Mutations in a minibinder designed against a bacterial molybdopterin dinucleotide-binding domain

The starting design is a 67-residue, three-helix minibinder that rests mainly by its second and third helices on its target, a bacterial molybdopterin dinucleotide-binding domain-containing protein. Nothing here is measured; all structures and effects on binding are predicted.

Target sequence: MNPLGGEKSSPIPIVIITYKDLFLWAARYKSVSDVDYERRAAQISLSADDLKSLGIDDSAQVRLANEFGSIVVQAKLDPRCPKGFGFMPRSRLTNRLTNYDPTRAKNPNFKRIEVTVEPVS

Starting design: SEEEIERLRAEADRLIEELAREFPPEDAEEFRRYYREDKEELAEMPPIEFEHFLIIIVRNAKEMLGQ

This is the structural model for those sequences.
């Protein structure tokens, strides 16, 4: 038992589901702040259960890591997000968690990316 | 459920088309293709994953349209 309660966390397994960044593209035409949409590209939507398991609140920073690399992004509470999944726009950030090769004529779509998630401390 | 996914898909398609109409024609065509390709890829995934993708699309599209 951790006598300090809630200060430590264990990494949890998450499958990242990526989707195309349609709304960063659209923001340019709608005069929406680019800062808000750039921040969204560096966010991962997570379930309440997974945030609780991580011991963090909405907006906390998390490290996503696997055999290919690691990135730091901001956690976002999504009440409808299913447990065990994280949702992110596909980007240069998520590519760092894959075997993406920019010299290749075509890369896989990388719709499912297996990672561990831990709070940044 | 299959019924909820079909409702969400129809709503997402409608909202994305409404948003696309705000772009210059060439950009609108590219935006529609981008959405269609992503949706087709995600439709091959388990229903729980596809359903949540659709929820995200509807949520974000409504926000951008001011609905």
């Amino acid at each position: 038992m951790n006598p300090l309660g809630g200060e430590k966390s264990s990494p949890i397994p998450i499958v990242i589901i990526t989707y195309k960044d349609l709304f960063l593209w659209a923001a340019r035409y709608k005069s929406v702040s680019d800062v808000d949409y750039e921040r969204r590209a560096a966010q991962i939507s997570l379930s309440a259960d997974d945030l609780k398991s991580l011991g963090i609140d909405d907006s906390a920073q998390v490290r996503l890591a696997n055999e290919f690399g690691s990135i730091v992004v901001q956690a976002k509470l999504d009440p409808r997000c299913p447990k065990g999944f994280g949702f992110m726009p596909r980007s240069r950030l998520t590519n760092r968690l894959t075997n993406y090769d920019p010299t290749r004529a075509k890369n896989p779509n990388f719709k499912r990316i297996e990672v561990t998630v831990e709070p940044v401390s | 459920s299959e019924e909820e996914i079909e409702r969400l898909r129809a709503e997402a398609d409608r909202l994305i088309e409404e948003l696309a109409r705000e772009f210059p024609p060439e950009d609108a065509e590219e935006f529609r293709r981008y959405y269609r390709e992503d949706k087709e890829e995600l439709a091959e995934m388990p229903p729980i994953e596809f359903e949540h993708f659709l929820i995200i699309i509807v949520r974000n599209a409504k926000e951008m349209l001011g609905q």

On binder helix 2, F31 and Y34 lie against target L22 and W25, while D38 and E41 pair with target K111. On helix 3, F53 and I56 meet target Y19, H52 sits against the target loop around R80, and E49, R59 and E63 form salt bridges. Each trial mutates the best design so far.

Trial 1 makes R59Y in helix 3, where the arginine forms a salt bridge with target D78. The predicted affinity falls far below that of the starting design. The tyrosine finds no lasting contact, and although binder E41 gains a salt bridge with target R90, this apparently cannot replace the lost charge pair.

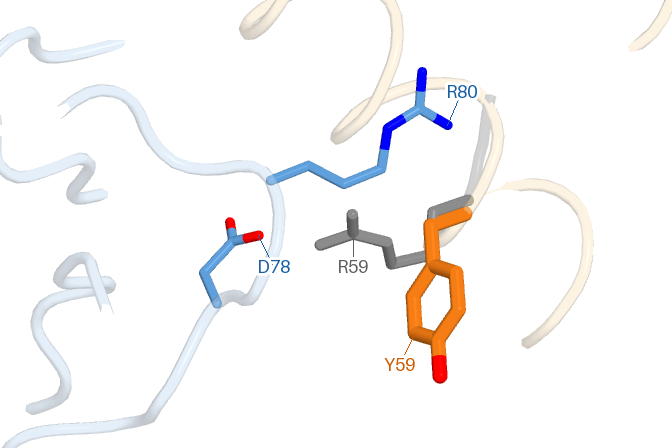
R59Y beside target D78 and R80, with the old side chain in gray, the new one in orange and target residues in blue. Here and below, any dashes link polar atoms that lie close in one sampled model; the discussion ignores those that don't recur across predictions.

Trial 2, E63D, shortens a helix 3 side chain that pairs with target R40. The binder ends up with better predicted binding, and E63D is carried forward. D63 rests on target F23 instead, and binder N60 and M64 gain contact with target L22. The salt bridge from binder E22 to target K30 disappears, as does the contact of M64 with target A26. A closer fit around target L22 and F23 may outweigh these losses.

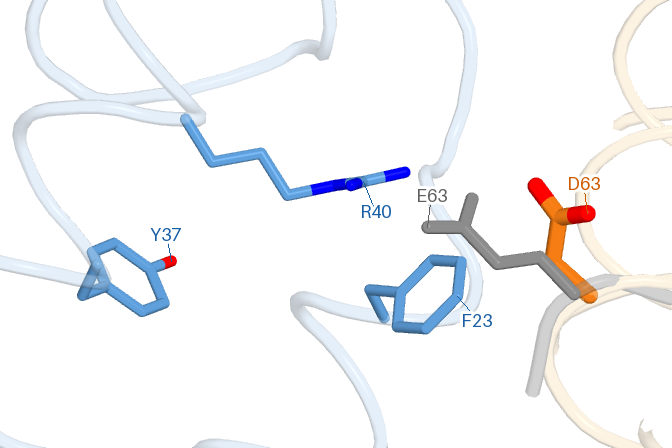
E63D with target F23, Y37 and R40.

Trial 3 introduces D38Y in helix 2. The aspartate touches target Y19 and K20, hydrogen-bonds to the K20 backbone and pairs with target K111. The mutation greatly weakens predicted binding. The variant cannot be placed reliably on the target, so its contacts are unknown, but a bulky ring probably fits poorly in this polar site.

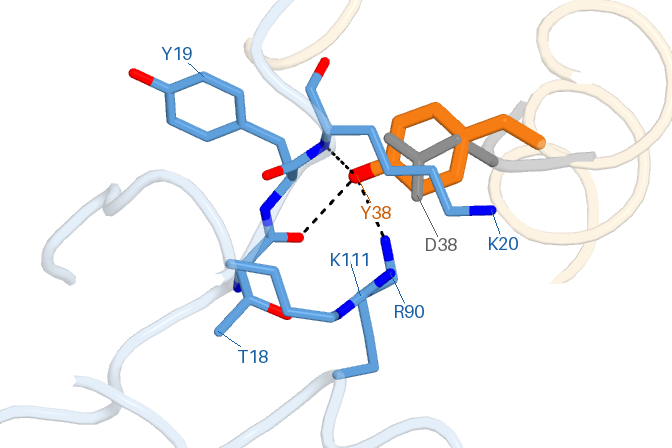
D38Y with target T18, Y19, K20, R90 and K111.

Trial 4, N60Q, lengthens a helix 3 amide that lies against target L22 and F23 and hydrogen-bonds to the L22 backbone. It is expected to strengthen the complex, and it joins E63D in the best design so far. Q60 keeps those contacts and adds a hydrogen bond to target D21, while binder E41 gains a salt bridge with target R90. The extra methylene plausibly lets the amide reach a new partner without leaving the old one.

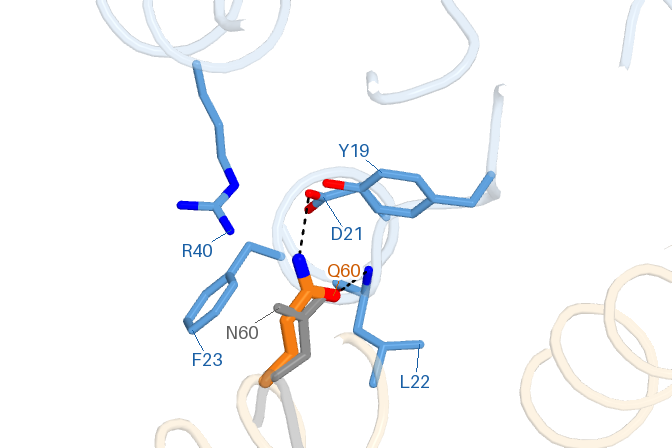
N60Q with target Y19, D21, L22, F23 and R40.

Trial 5 makes L42M in helix 2, where the leucine leans on target K111. Predicted binding hardly moves, and leucine stays. Methionine touches target I17 as well as K111, but the added contact may be offset by the cost of ordering a more flexible chain.

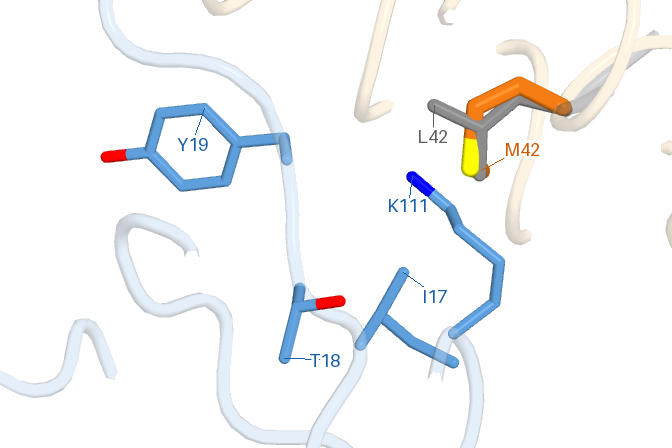
L42M with target I17, T18, Y19 and K111.

Trial 6, F31W, enlarges the helix 2 ring that sits on target L22 and W25. The computed change in binding is a decrease. Tryptophan touches the same residues, but binder Y34 loses a hydrogen bond to the target D21 backbone, and binder D38 and E41 lose salt bridges with target R90. The larger ring may shift the helix enough to disturb polar contacts farther along it.

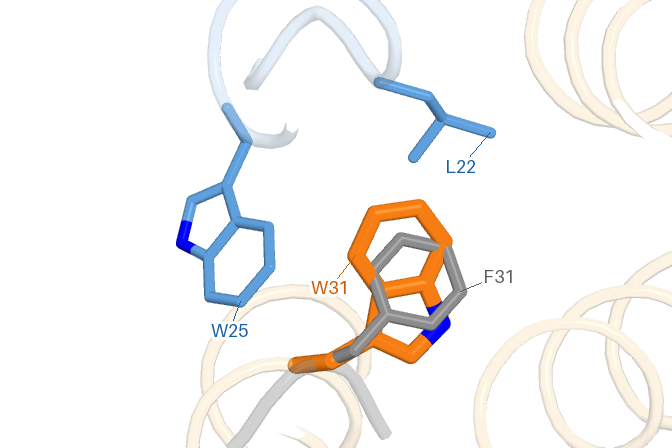
F31W with target L22 and W25.

Trial 7 makes E41R/Q60D. Binder E41 pairs with target R90 and hydrogen-bonds to target N109, while Q60 bonds to target D21 and the L22 backbone. The predicted affinity trails that of the best design so far by a wide margin. R41 keeps a bond to N109 and reaches the target T18 backbone, but the salt bridges to R90 from binder positions 38 and 41 vanish. D60 loses the glutamine's hydrogen bonds and puts a negative charge near D21. Both mutations look electrostatically unfavorable, although their effects cannot be separated.

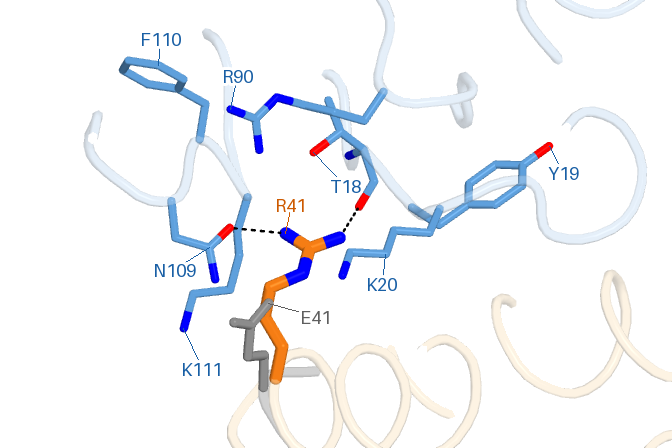
E41R with nearby target residues, including T18, R90, N109 and K111.

Trial 8, D38W, replaces the aspartate that bonds to the target K20 backbone and now pairs with both target R90 and K111. The binder is predicted to bind far worse. No dependable arrangement of the complex emerges; the indole lacks the charge and is probably too large for the site.

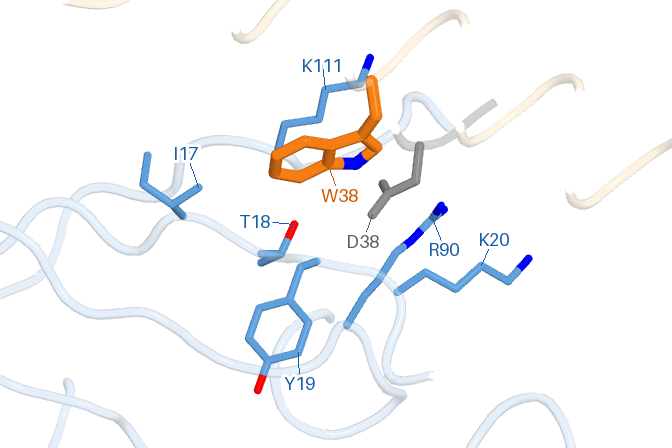
D38W with target I17, T18, Y19, K20, R90 and K111.

Trial 9 places I57M in helix 3, where the isoleucine now contacts target L22. The mutation leaves predicted binding essentially unchanged and is not kept. Methionine makes the same contact, suggesting that either hydrophobic shape serves here.

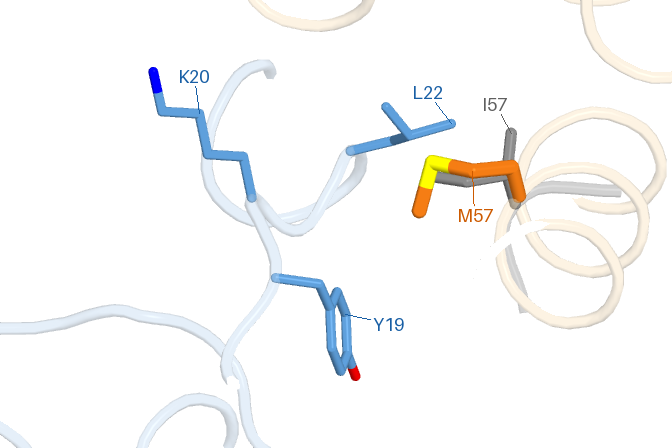
I57M with target Y19, K20 and L22.

Trial 10, D38R, reverses the charge of the residue paired with target R90 and K111. It is expected to weaken the complex severely. The binder's placement is too uncertain to read contacts from, but a long, positive side chain would likely be both crowded and repelled among these basic residues.

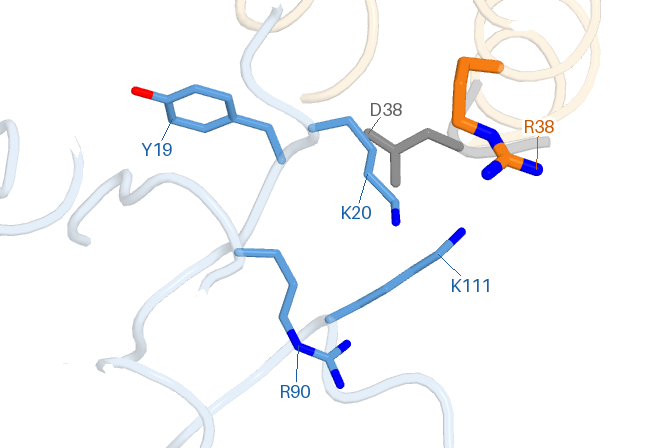
D38R with target Y19, K20, R90 and K111.

Trial 11, E51Q, neutralizes a helix 3 residue that has no persistent contact with the target. It makes little difference to modelled binding, so glutamate remains. Q51 only grazes target R80, and binder I48 loses contact with target F85. Position 51 seems too peripheral for its charge to matter much.

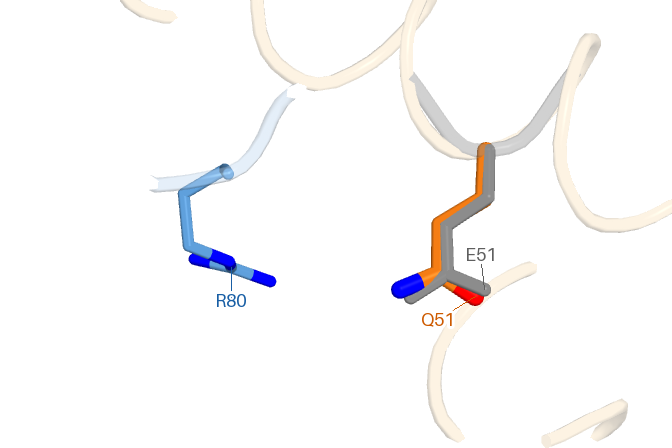
E51Q with target R80.

Trial 12 makes D63M, where the aspartate rests on target F23. The computed change in binding is negligible, and D63 is retained. Methionine also lies against F23. Since such different side chains perform alike, the earlier gain at this position probably does not depend on the aspartate's charge.

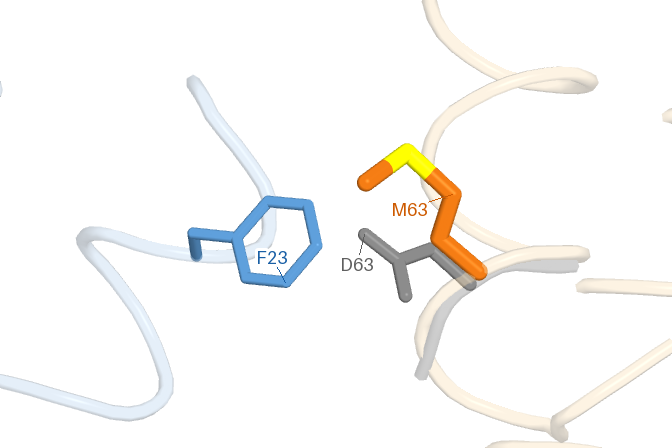
D63M with target F23.

Trial 13 introduces L42K/M45L in helix 2 and the following loop. Binder L42 touches target K111, and M45 touches target K111 and R112. The predicted affinity exceeds that of the best design so far, and both mutations are carried forward with E63D/N60Q. Each new side chain keeps the old contacts and adds target I17, and K42 hydrogen-bonds to the target T18 backbone. Binder E44 also gains a salt bridge with K111. Against this, K42 sits near the like charge of target R90, binder D38 loses its bridge to R90, and binder I48 leaves target F85. The new polar bonds and packing may outweigh these costs, but neither mutation can be credited alone.

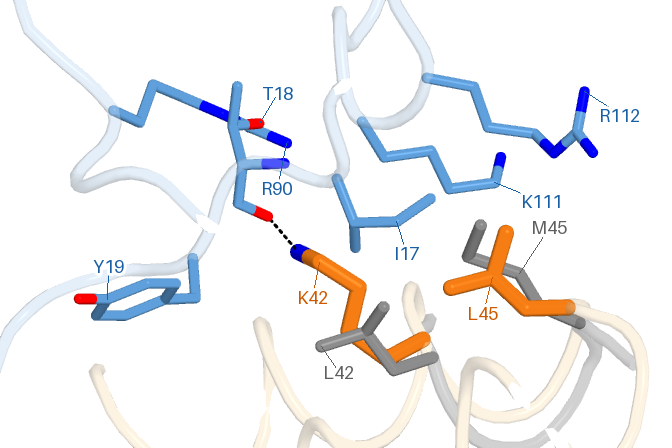
L42K/M45L with target I17, T18, Y19, R90, K111 and R112.

Trial 14 makes H52V in helix 3. The histidine hydrogen-bonds to target D78 and the R80 backbone and nestles against target R80, C81, P82 and F87. The mutation sharply weakens predicted binding. Valine retains only the packing against R80 and F87, and binder E49 loses its salt bridge with target R112. The site appears to need the imidazole's combination of shape and hydrogen bonding.

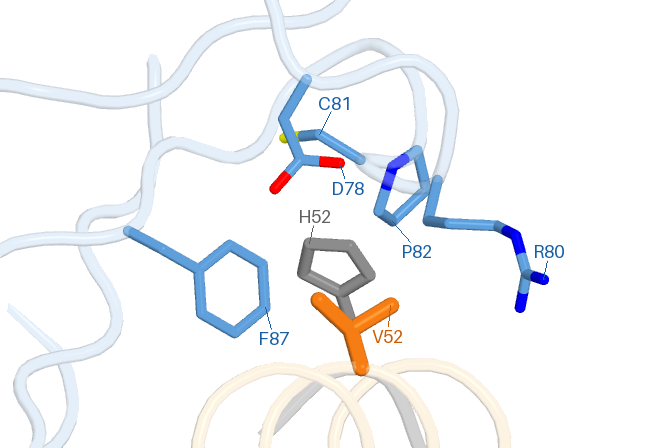
H52V with target D78, R80, C81, P82 and F87.

Trial 15 introduces I16A/A61P. Binder I16, in helix 1, lies against target L22, which A61 in helix 3 only brushes. The pair is expected to leave the complex much weaker. Neither new residue holds a contact with the target. Binder L19 picks up L22 and binder D38 touches target Y19, but binder I57 loses L22 and Y34 loses its bond to the target D21 backbone. Alanine removes hydrophobic bulk and proline tends to disrupt helices, so either or both could be responsible.

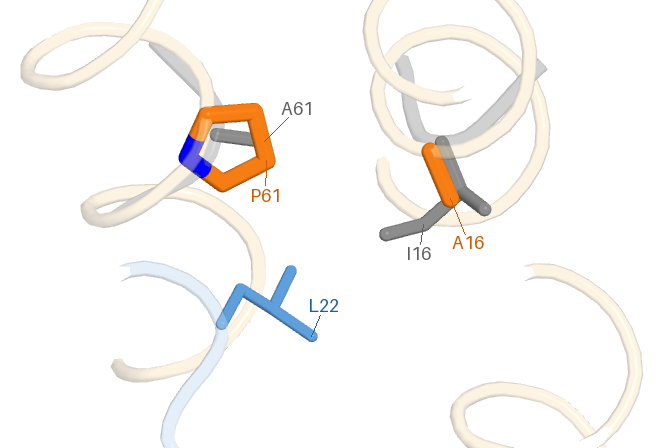
I16A/A61P with target L22.

Trial 16 makes D38F, where the aspartate now lies against target K20 and bonds to its backbone, without salt bridges. Predicted binding ends up far worse, and the variant has no trustworthy position on the target. As with the other aromatic residues here, crowding and loss of the backbone bond are plausible causes.

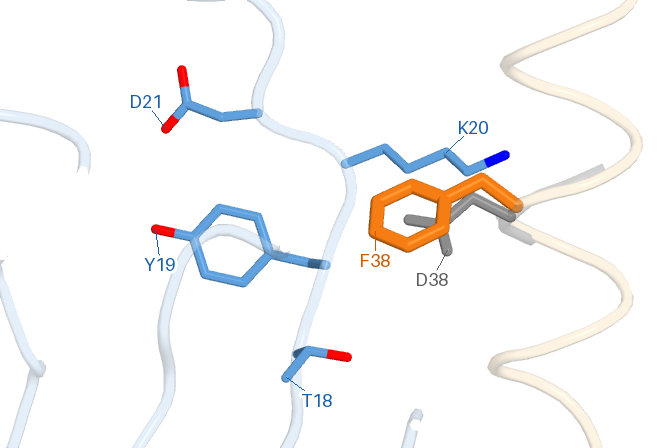
D38F, laid onto the earlier design's pose, with target T18, Y19, K20 and D21.

Trial 17, D38S, puts a small polar residue in place of that same aspartate at the target K20 backbone. It impairs predicted binding, though less than the large replacements do. Serine still touches K20 but loses the hydrogen bond, and binder K42 loses contact with target K111. It probably fits the space but is too short to make the bond.

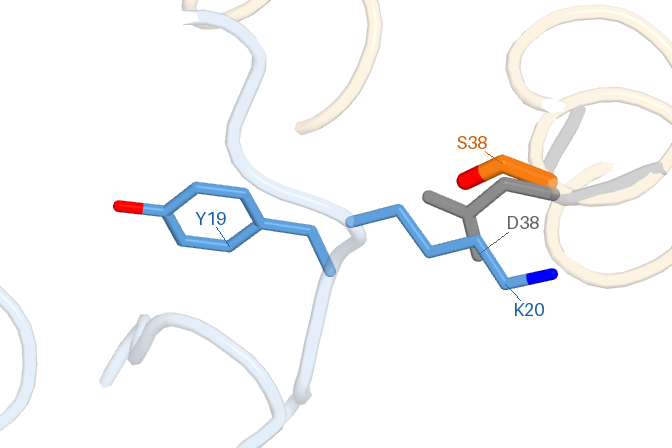
D38S with target Y19 and K20.

The best design overall carries L42K/M45L/N60Q/E63D. It is predicted to bind far better than the starting design, and its interface is modelled with confidence.

Final design: SEEEIERLRAEADRLIEELAREFPPEDAEEFRRYYREDKEEKAELPPIEFEHFLIIIVRQAKDMLGQ

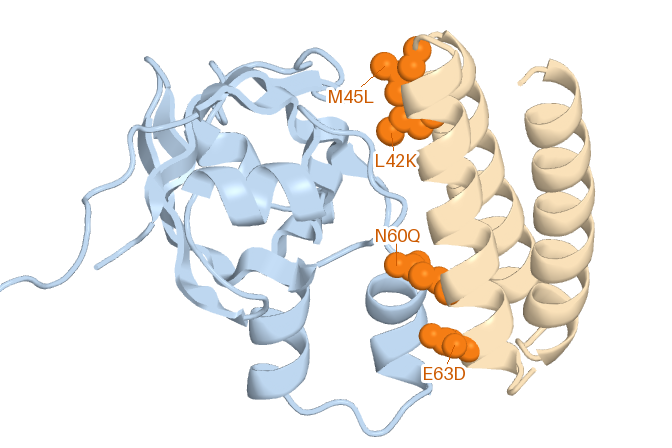
The final complex, with the target in pale blue, the binder in pale orange and side chains that differ from the start as orange spheres.

The predictions favor a binder that places well-fitted polar groups around a hydrophobic contact with target L22, F23 and W25. Binder I16, F31, Y34, I57 and M64 cover that patch, with phenylalanine preferred to tryptophan at position 31. Among the residues tried, binder position 38 needs aspartate, which bonds to the target K20 backbone. Histidine at 52 and arginine at 59 suit the target loop containing D78, and glutamine at 60 reaches both target D21 and the L22 backbone. Lysine at 42 and leucine at 45 are favored as a pair near target I17, beside acidic binder residues at 41 and 44 that meet target R90 and K111.

Binder positions 51 and 57 tolerate the conservative mutations tried, and position 63 accepts aspartate or methionine against target F23. The predictions argue against large or positive residues at 38 and against removing the polar contacts at 52 or 59. Less directly, because the evidence comes from paired mutations, they also caution against arginine at 41, aspartate at 60, alanine at 16 and proline within helix 3.